# Substitutions at the interface of a nanobody with a DUF2384 protein

A tryptophan projecting from a helix, with a second tryptophan one turn further along, marked the binding site on the target, a DUF2384 domain-containing protein from Oxalobacteraceae. The binder was a nanobody of 122 residues, numbered here sequentially along its chain rather than by an antibody scheme. All structures and changes in binding described here were predicted by computation, and none was measured.

Target sequence: MGAADKSVAERRRTARQGGDGECASFVRLFQAGPQYRIELIREGVAAREVAELSALLAVSKESLMDALGIPRATLNRKVRENRPLPPDESERVLGVKALIGQVQTMVEQSGNAEGFDTLAWLSRWLNTSVPALGGKTPASYLDTVEGQKYIANLLDMTQSGAYA

Starting nanobody: QVQLQESGGGLVQAGGSLRLSCAASGTLDAYLMVGWYRQAPGKERELVASINFLGKTNYADSVKGRFTISRDNAKNTVYLQMNSLKPEDTAVYYCAVADLGGRDPESAVDYWGQGTQVTVSS

Backbone model:
Amino acid sequence: MGAADKSVAERRRTARQGGDGECASFVRLFQAGPQYRIELIREGVAAREVAELSALLAVSKESLMDALGIPRATLNRKVRENRPLPPDESERVLGVKALIGQVQTMVEQSGNAEGFDTLAWLSRWLNTSVPALGGKTPASYLDTVEGQKYIANLLDMTQSGAYA
Amino acid sequence: QVQLQESGGGLVQAGGSLRLSCAASGTLDAYLMVGWYRQAPGKERELVASINFLGKTNYADSVKGRFTISRDNAKNTVYLQMNSLKPEDTAVYYCAVADLGGRDPESAVDYWGQGTQVTVSS
């Protein structure tokens, strides 16, 4: 097969795997430098993005809001008014997007990308009780930036085989 | 919570082979790592082989090239193919799932199986 045939097949595979196409912006966010992420935090995440993210993760909006520590009443108003989240809430939403990017990056680097559904896997993992977390789920750590960094480090450690 | 059940242990002559299986009651790929540990009499339990949620494997130096870990997520089962067995491989073999959150090898494991005896005769 020539290079052109491989290029066409790769585009068709990427388009057929909506998760890969849907994850490209998350990969970019994850791989970006801190200045880019700071700019996005200060600009603010549009409030509607919480519902969009919950749909991608196949969880209720309410569950994601609870995990991120975002009050429901203020979110609904901000969505109607097309307003951004404040910087602290925006940072936590962007942190979840970065986790999706992290897992997708790991999948792409593993050589086992075919058939792996990053969004579905991450949704399951975030909601799995872990004895090392005192029986809590990784999702229960999403309400702080430190918690998000902790669970991101757990993922990184699986690549090296190191202990925490 | 997941329950792990090992099978496939037994007595084998040196140079022989065994295949261990570990069946899980829940979804194995929801854990960061799945692995095999072993404990010989009077020894500390040690990691033999592990496989992470992406299929990346790791092996103890003493078993590299002889043992192969694999998994079948559809069956929620992890395997350890053990070839060229030696008397020093004699141990109780444990299946485990781990999140790598612990400070030492034993506390890194979330759930242990019951163990299966492997005995390699010289």

In the starting model, Leu32 of the binder's CDR1 loop lay against both tryptophans, Trp121 and Trp125, while binder Asp29 formed a salt bridge with target Arg124. In CDR2, Phe53 and Leu54 covered a hydrophobic patch around target Met106 and Phe116, and Asn52 and Lys56 hydrogen-bonded to the target backbone at Thr158 and Gln159. CDR3 reached target Val130, Pro131 and Tyr163. Each round altered the running best, initially this design.

## Round 1. A30I

A30I was predicted, relative to the running best, to be beneficial for binding the target. The CDR1 alanine had only grazed target Trp125 and Thr128, whereas isoleucine rested against Arg124 and Thr128. Binder Asn52 also settled against target Thr158. The larger, branched side chain probably covered nonpolar parts of the arginine and threonine that a methyl group could not reach. The substitution was carried forward.

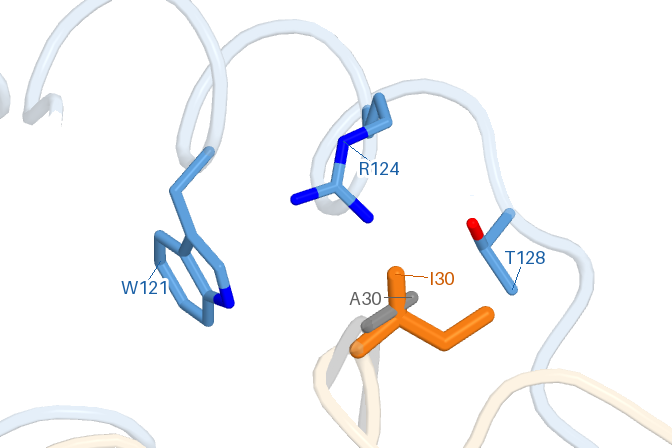
A30I beside target Trp121, Arg124 and Thr128, with the old side chain in gray, the new one in orange and target residues in blue. Throughout, dashed lines are the polar contacts of just the one model drawn; the text counts only contacts that most of the models share.

## Round 2. M33Q and D99L

The M33Q and D99L substitutions together boosted predicted affinity for the target. In CDR3, Asp99 had touched only target Val130; leucine kept that contact, added Thr128 and formed a backbone hydrogen bond with Trp125. In CDR1, position 33 exchanged target Thr158 for Tyr163. Binder Leu100 meanwhile left target Met157 and Thr158 for Val130, Leu133 and Leu154.

Replacing a carboxylate beside a hydrophobic surface plausibly lowered the cost of shedding water, although the pairing prevented either substitution from being credited alone. Both entered the running best.

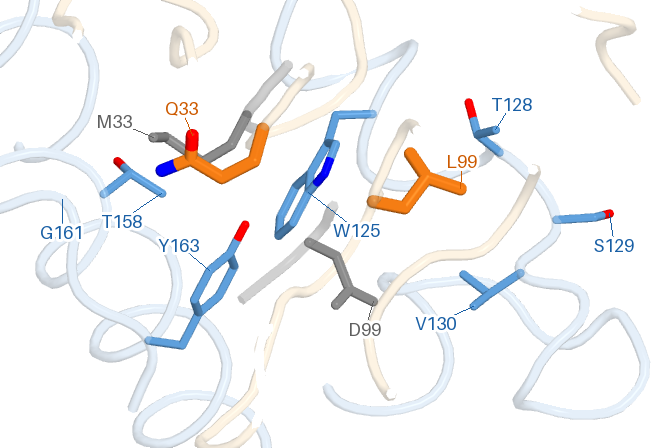
M33Q and D99L with target Trp125, Thr128, Val130, Thr158 and Tyr163.

## Round 3. L54V

Within the binder, the L54V change did not appreciably alter modelled affinity. The shorter CDR2 side chain still met target Met106, Val107 and Ser110 but no longer reached Phe116. New contacts elsewhere, including those of binder Gln33 and Asn52 with target Thr158, may have compensated, or the lost contact may have mattered little. Leucine was retained.

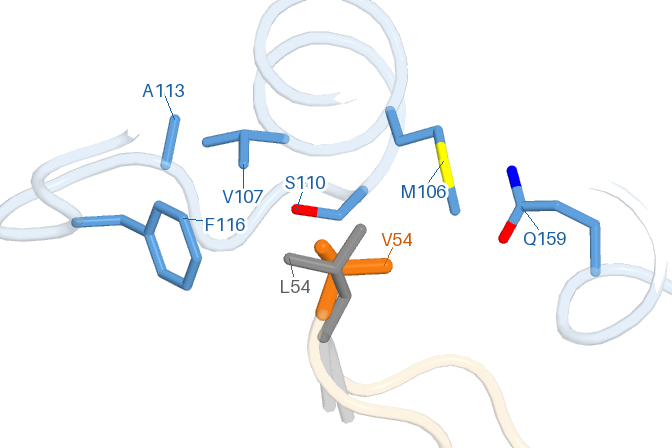
L54V with target Met106, Val107, Ser110 and Phe116.

## Round 4. L32F and L54M

For the variant carrying L32F and L54M, predicted affinity fell relative to the running best. Binder Leu32 had nestled among target Trp121, Trp125, Leu154, Leu155 and Thr158, but phenylalanine met only Met106 and Leu155. Methionine at position 54 gave up target Phe116 and gained a backbone hydrogen bond with Asn112.

The nanobody moved on the target, and its Asn52 and Lys56 lost their hydrogen bonds to the target backbone. A ring too bulky for the space beside the tryptophans would explain this, but L32F was not tried alone. Neither substitution was kept.

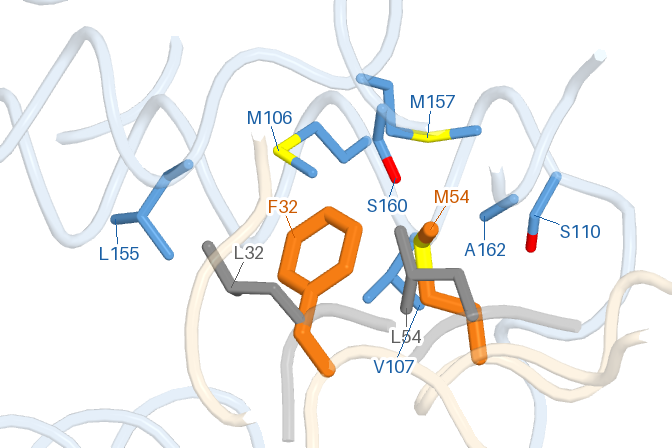
L32F and L54M with target Met106, Val107, Ser110 and Leu155.

## Round 5. F53Y and K56S

What F53Y and K56S did to computed binding was essentially nothing. Tyrosine preserved the contacts of binder Phe53 with target Phe116 and Trp121 while trading Met106 for Met157. Serine lost the lysine's hold on target Gln159 and merely brushed Asn112. Binder Asn52 also lost its hydrogen bond, while a new one joined the backbones of binder Gly101 and target Leu154. Gains and losses may have cancelled, and the running best stood.

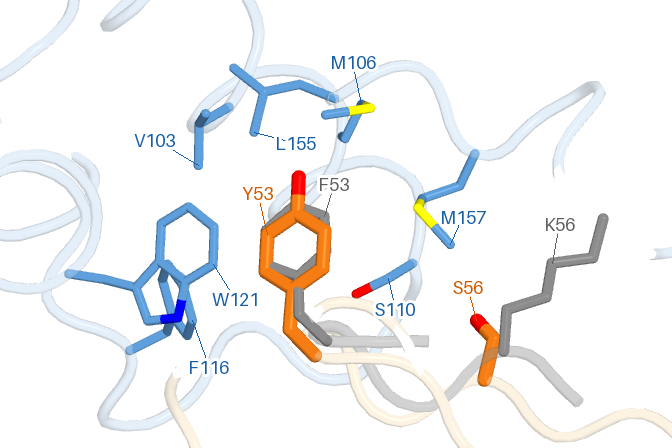
F53Y and K56S with target Met106, Phe116, Trp121 and Met157.

## Round 6. L54E

L54E was predicted to be neutral for binding the target. Like leucine, glutamate lay along target Met106, Val107 and Ser110; it lost Phe116 but added backbone hydrogen bonds with Ser110 and Asn112. Elsewhere, the hydrogen bond from binder Lys56 to target Gln159 disappeared. Tolerance of a charge suggested that position 54 sat at the rim of the hydrophobic patch, where a carboxylate could remain hydrated. The substitution was not adopted.

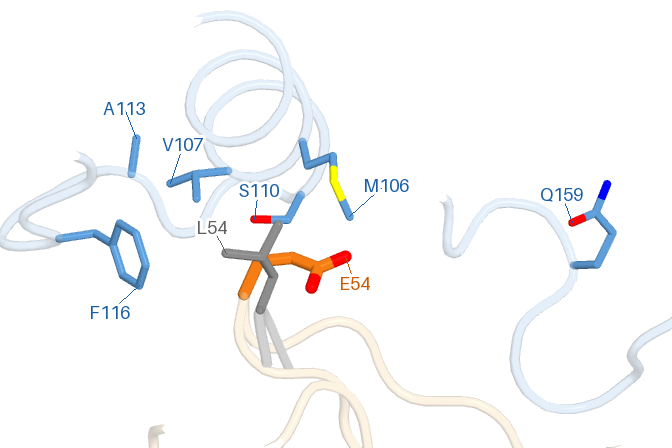
L54E with target Met106, Val107, Ser110 and Phe116.

## Round 7. K56H

The K56H substitution left predicted affinity for the target about where it had been. Histidine reproduced both interactions of the CDR2 lysine, leaning on target Gln159 and hydrogen-bonding to its backbone. Both side chains can donate a hydrogen bond, which probably made them interchangeable here. Lysine remained in the running best.

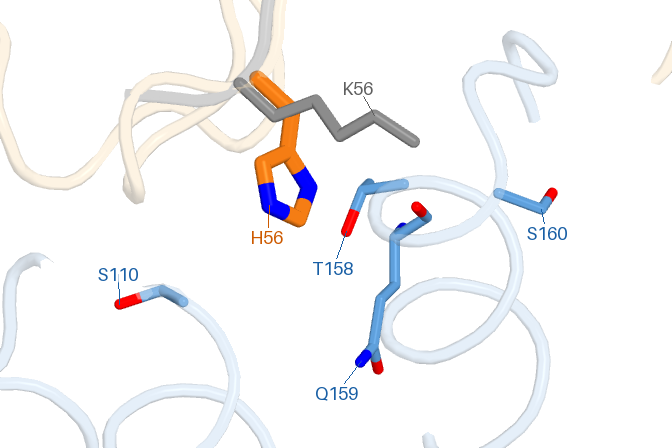
K56H with target Thr158, Gln159 and Ser160.

## Round 8. G102S and R103L

Within CDR3, the G102S and R103L changes did not appreciably alter the binder's expected affinity. Both original residues had made only glancing contact with the target's C-terminal region. Serine came to rest against target Tyr163, as did binder Asp104, but leucine remained as peripheral as the arginine. Extra contact with this tail apparently offered little, and the pair was set aside.

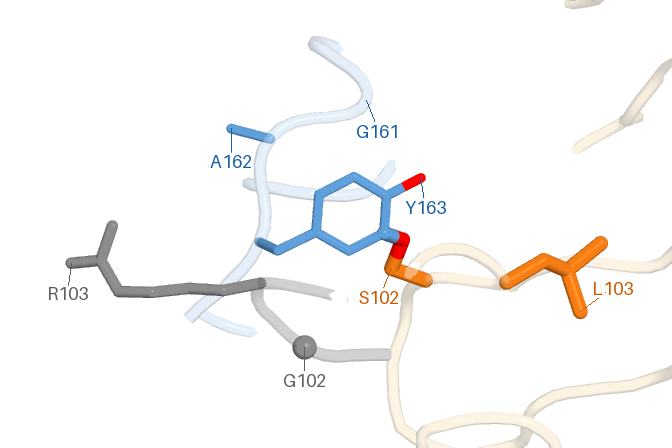
G102S and R103L near target Gly161, Ala162 and Tyr163, with the previous binder superimposed on the new pose.

## Round 9. Q33W and F53M

For the variant with Q33W and F53M, modelled affinity stayed level. Position 33 moved from target Tyr163 to Ser160, and methionine at position 53 kept target Phe116 and Trp121 while exchanging Met106 for Met157. The nanobody repositioned, its Leu32 losing target Trp125 and Thr158 but gaining Met157. A flexible hydrophobic side chain thus seemed able to replace the ring at position 53, at least in this combination. The running best was unchanged.

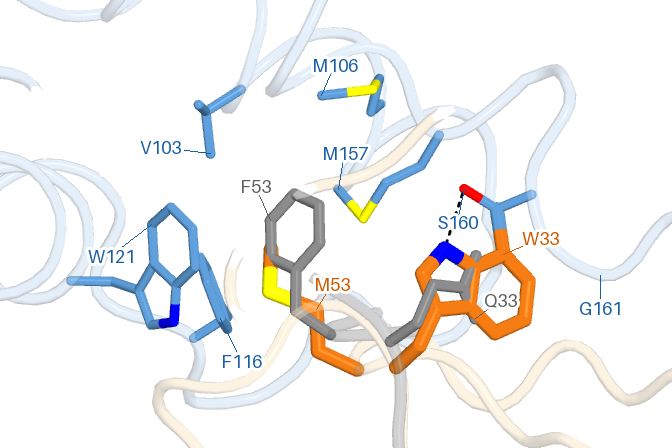
Q33W and F53M with target Met106, Phe116, Trp121, Met157 and Ser160.

## Round 10. N58Q and L99Y

The predicted effect of N58Q with L99Y was to reduce binding. Position 58 in CDR2 only skimmed target Gly161 with either amide. Tyrosine at position 99 kept the leucine's contacts with target Thr128 and Val130, lay against Trp125 and hydrogen-bonded to its backbone. Binder Gln33 lost target Tyr163.

These contacts did not readily explain the decline. Tyrosine may have been too large or too polar for the site, but a contribution from N58Q could not be excluded. Both were discarded.

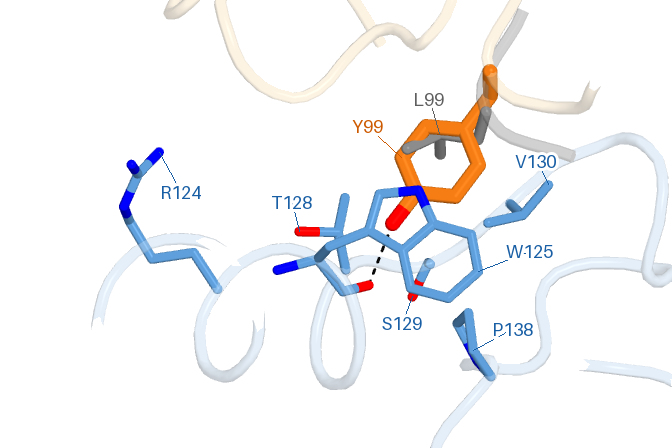
L99Y with target Trp125, Thr128 and Val130.

## Round 11. L99Q

L99Q was predicted, relative to the running best, to be strongly detrimental to binding. Glutamine still touched target Trp125, Thr128 and Val130, with a hydrogen bond to the Thr128 backbone replacing the leucine's backbone bond with Trp125. Since the neighbours were the same, the large penalty probably reflected side-chain chemistry: an amide in a mainly nonpolar site gives up water that its new interactions may not repay. This reading also fitted the aspartate and tyrosine variants. Leucine stayed.

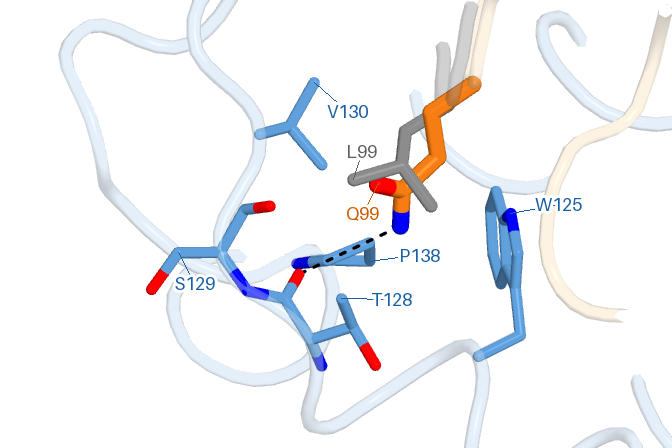
L99Q with target Trp125, Thr128, Val130 and Pro138.

## Round 12. R103V and D110P

The R103V and D110P substitutions compromised computed affinity for the target. Valine made firmer contact with target Tyr163 than arginine had, although binder Pro105 lost that same partner. Binder Asp110 had rested on target Pro131, whereas proline made no lasting contact. Proline restricts the backbone and lacks an amide hydrogen, so it may have distorted the base of CDR3, though its effect was not isolated. The pair was rejected.

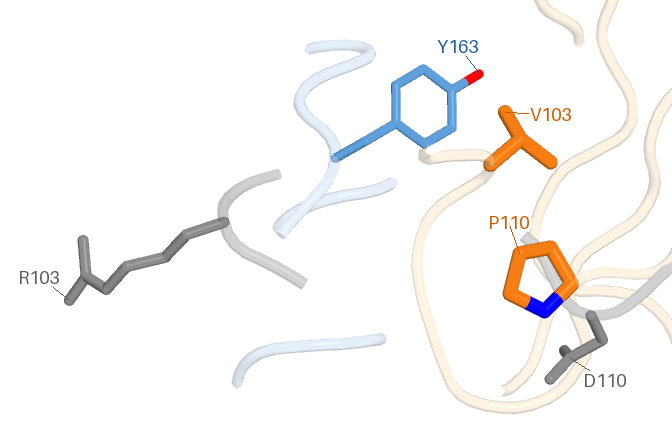
R103V and D110P with target Tyr163, the previous binder being superimposed on the new pose.

## Round 13. A98S

Within the binder, the A98S change increased predicted affinity for the target. Neither alanine nor serine at this CDR3 position touched the target consistently. Binder Asn58 gained contact with target Gly161, while binder Gln33 and Pro105 lost target Tyr163. The contacts did not account for the gain, and an effect of the hydroxyl on loop conformation remained conjecture. Serine was carried forward.

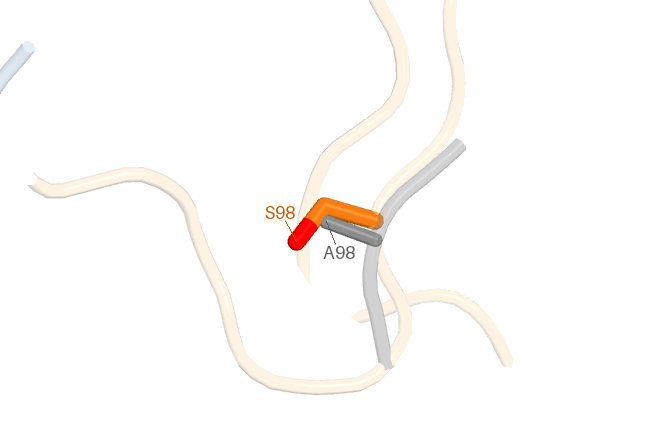
A98S, with no target residue near enough to be drawn.

## Round 14. L54F and D110L

For the variant with L54F and D110L, predicted affinity fell sharply. Binder Leu54 had met target Met106, Val107, Ser110 and Phe116, with a backbone hydrogen bond to Asn112, and binder Asp110 had met target Pro131. The variant could not be placed reliably on the target, so no new contacts could be interpreted. Position 54 had tolerated valine and glutamate, whereas both variants lacking Asp110 fared worse. This cast suspicion on D110L, although crowding by phenylalanine was also possible. Neither was kept.

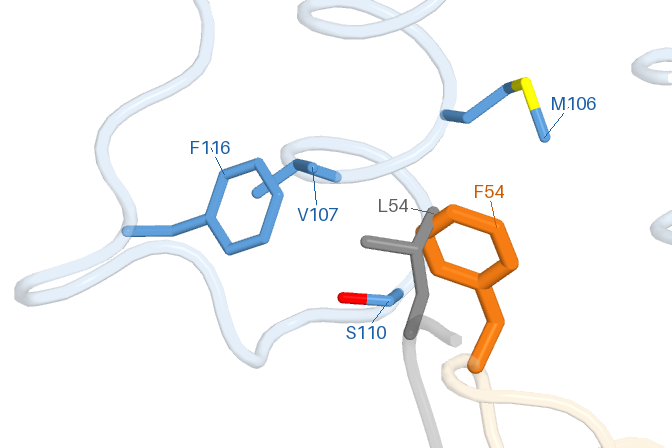
L54F with target Met106, Val107, Ser110 and Phe116.

## Round 15. L100F and P105I

What L100F and P105I did to modelled binding was improve it. In CDR3, Leu100 had touched target Val130, Leu133 and Leu154. Phenylalanine retained these and also reached Trp125, Pro138, Tyr141, Tyr150 and Ile151, apparently filling a pocket lined with aromatic and aliphatic side chains. Binder Leu32 lost target Leu155, and binder Leu54 lost target Ser110.

Position 105 had no persistent target contact before or after. The ring was therefore the more plausible source of the gain, but removing a proline could also have reshaped the loop. Both substitutions were retained.

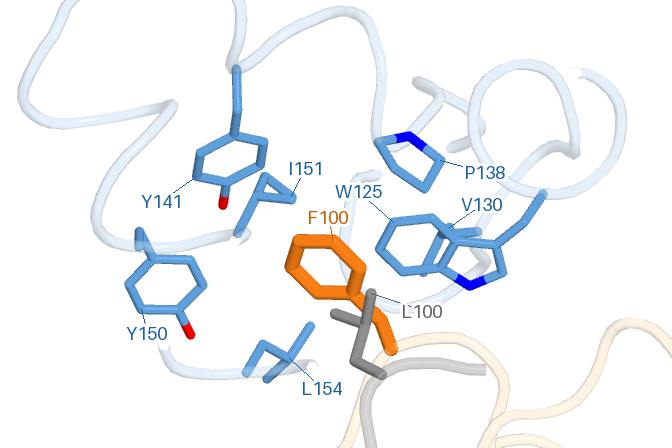
L100F with target Trp125, Val130, Pro138, Tyr141, Tyr150, Ile151 and Leu154.

## The resulting design and what the predictions favored

The best design overall combined A30I, M33Q, A98S, D99L, L100F and P105I. It was predicted to bind far better than the starting nanobody, and its interface was modelled with confidence.

Final nanobody: QVQLQESGGGLVQAGGSLRLSCAASGTLDIYLQVGWYRQAPGKERELVASINFLGKTNYADSVKGRFTISRDNAKNTVYLQMNSLKPEDTAVYYCAVSLFGGRDIESAVDYWGQGTQVTVSS

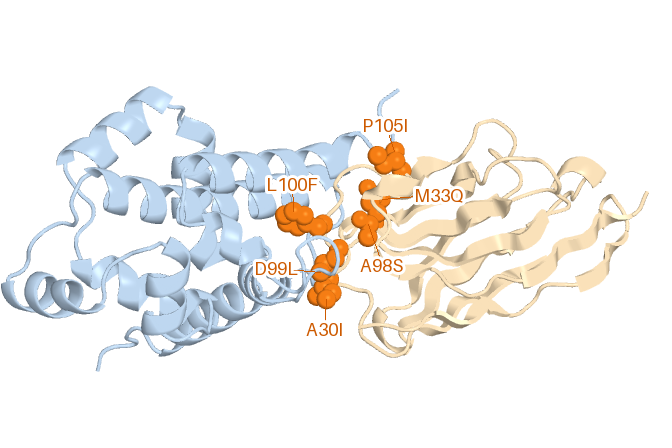
The whole final complex, with the target in pale blue, the binder in pale orange and side chains that differ from the start as orange spheres.

The predictions favored a hydrophobic core built around target Trp125. On the binder, this meant leucine at position 32 against both tryptophans, leucine at 99 beside target Thr128 and Val130, and phenylalanine at 100 in the pocket extending to target Tyr141 and Tyr150. Isoleucine at 30 widened the covered surface, and serine at 98 apparently helped indirectly. A hydrophobic side chain at 53 covered target Phe116 and Trp121, while binder Asp29, Asn52 and Lys56 supplied polar contacts around the core.

Binder positions 53, 54, 56, 102 and 103 accepted some alternatives without predicted gain. The clearest thing to avoid was a polar side chain such as glutamine at 99. With less certainty, because they were tried only in pairs, the predictions also disfavored aromatic rings at 32, 54 and 99, and replacement of the binder's Asp110 beside target Pro131.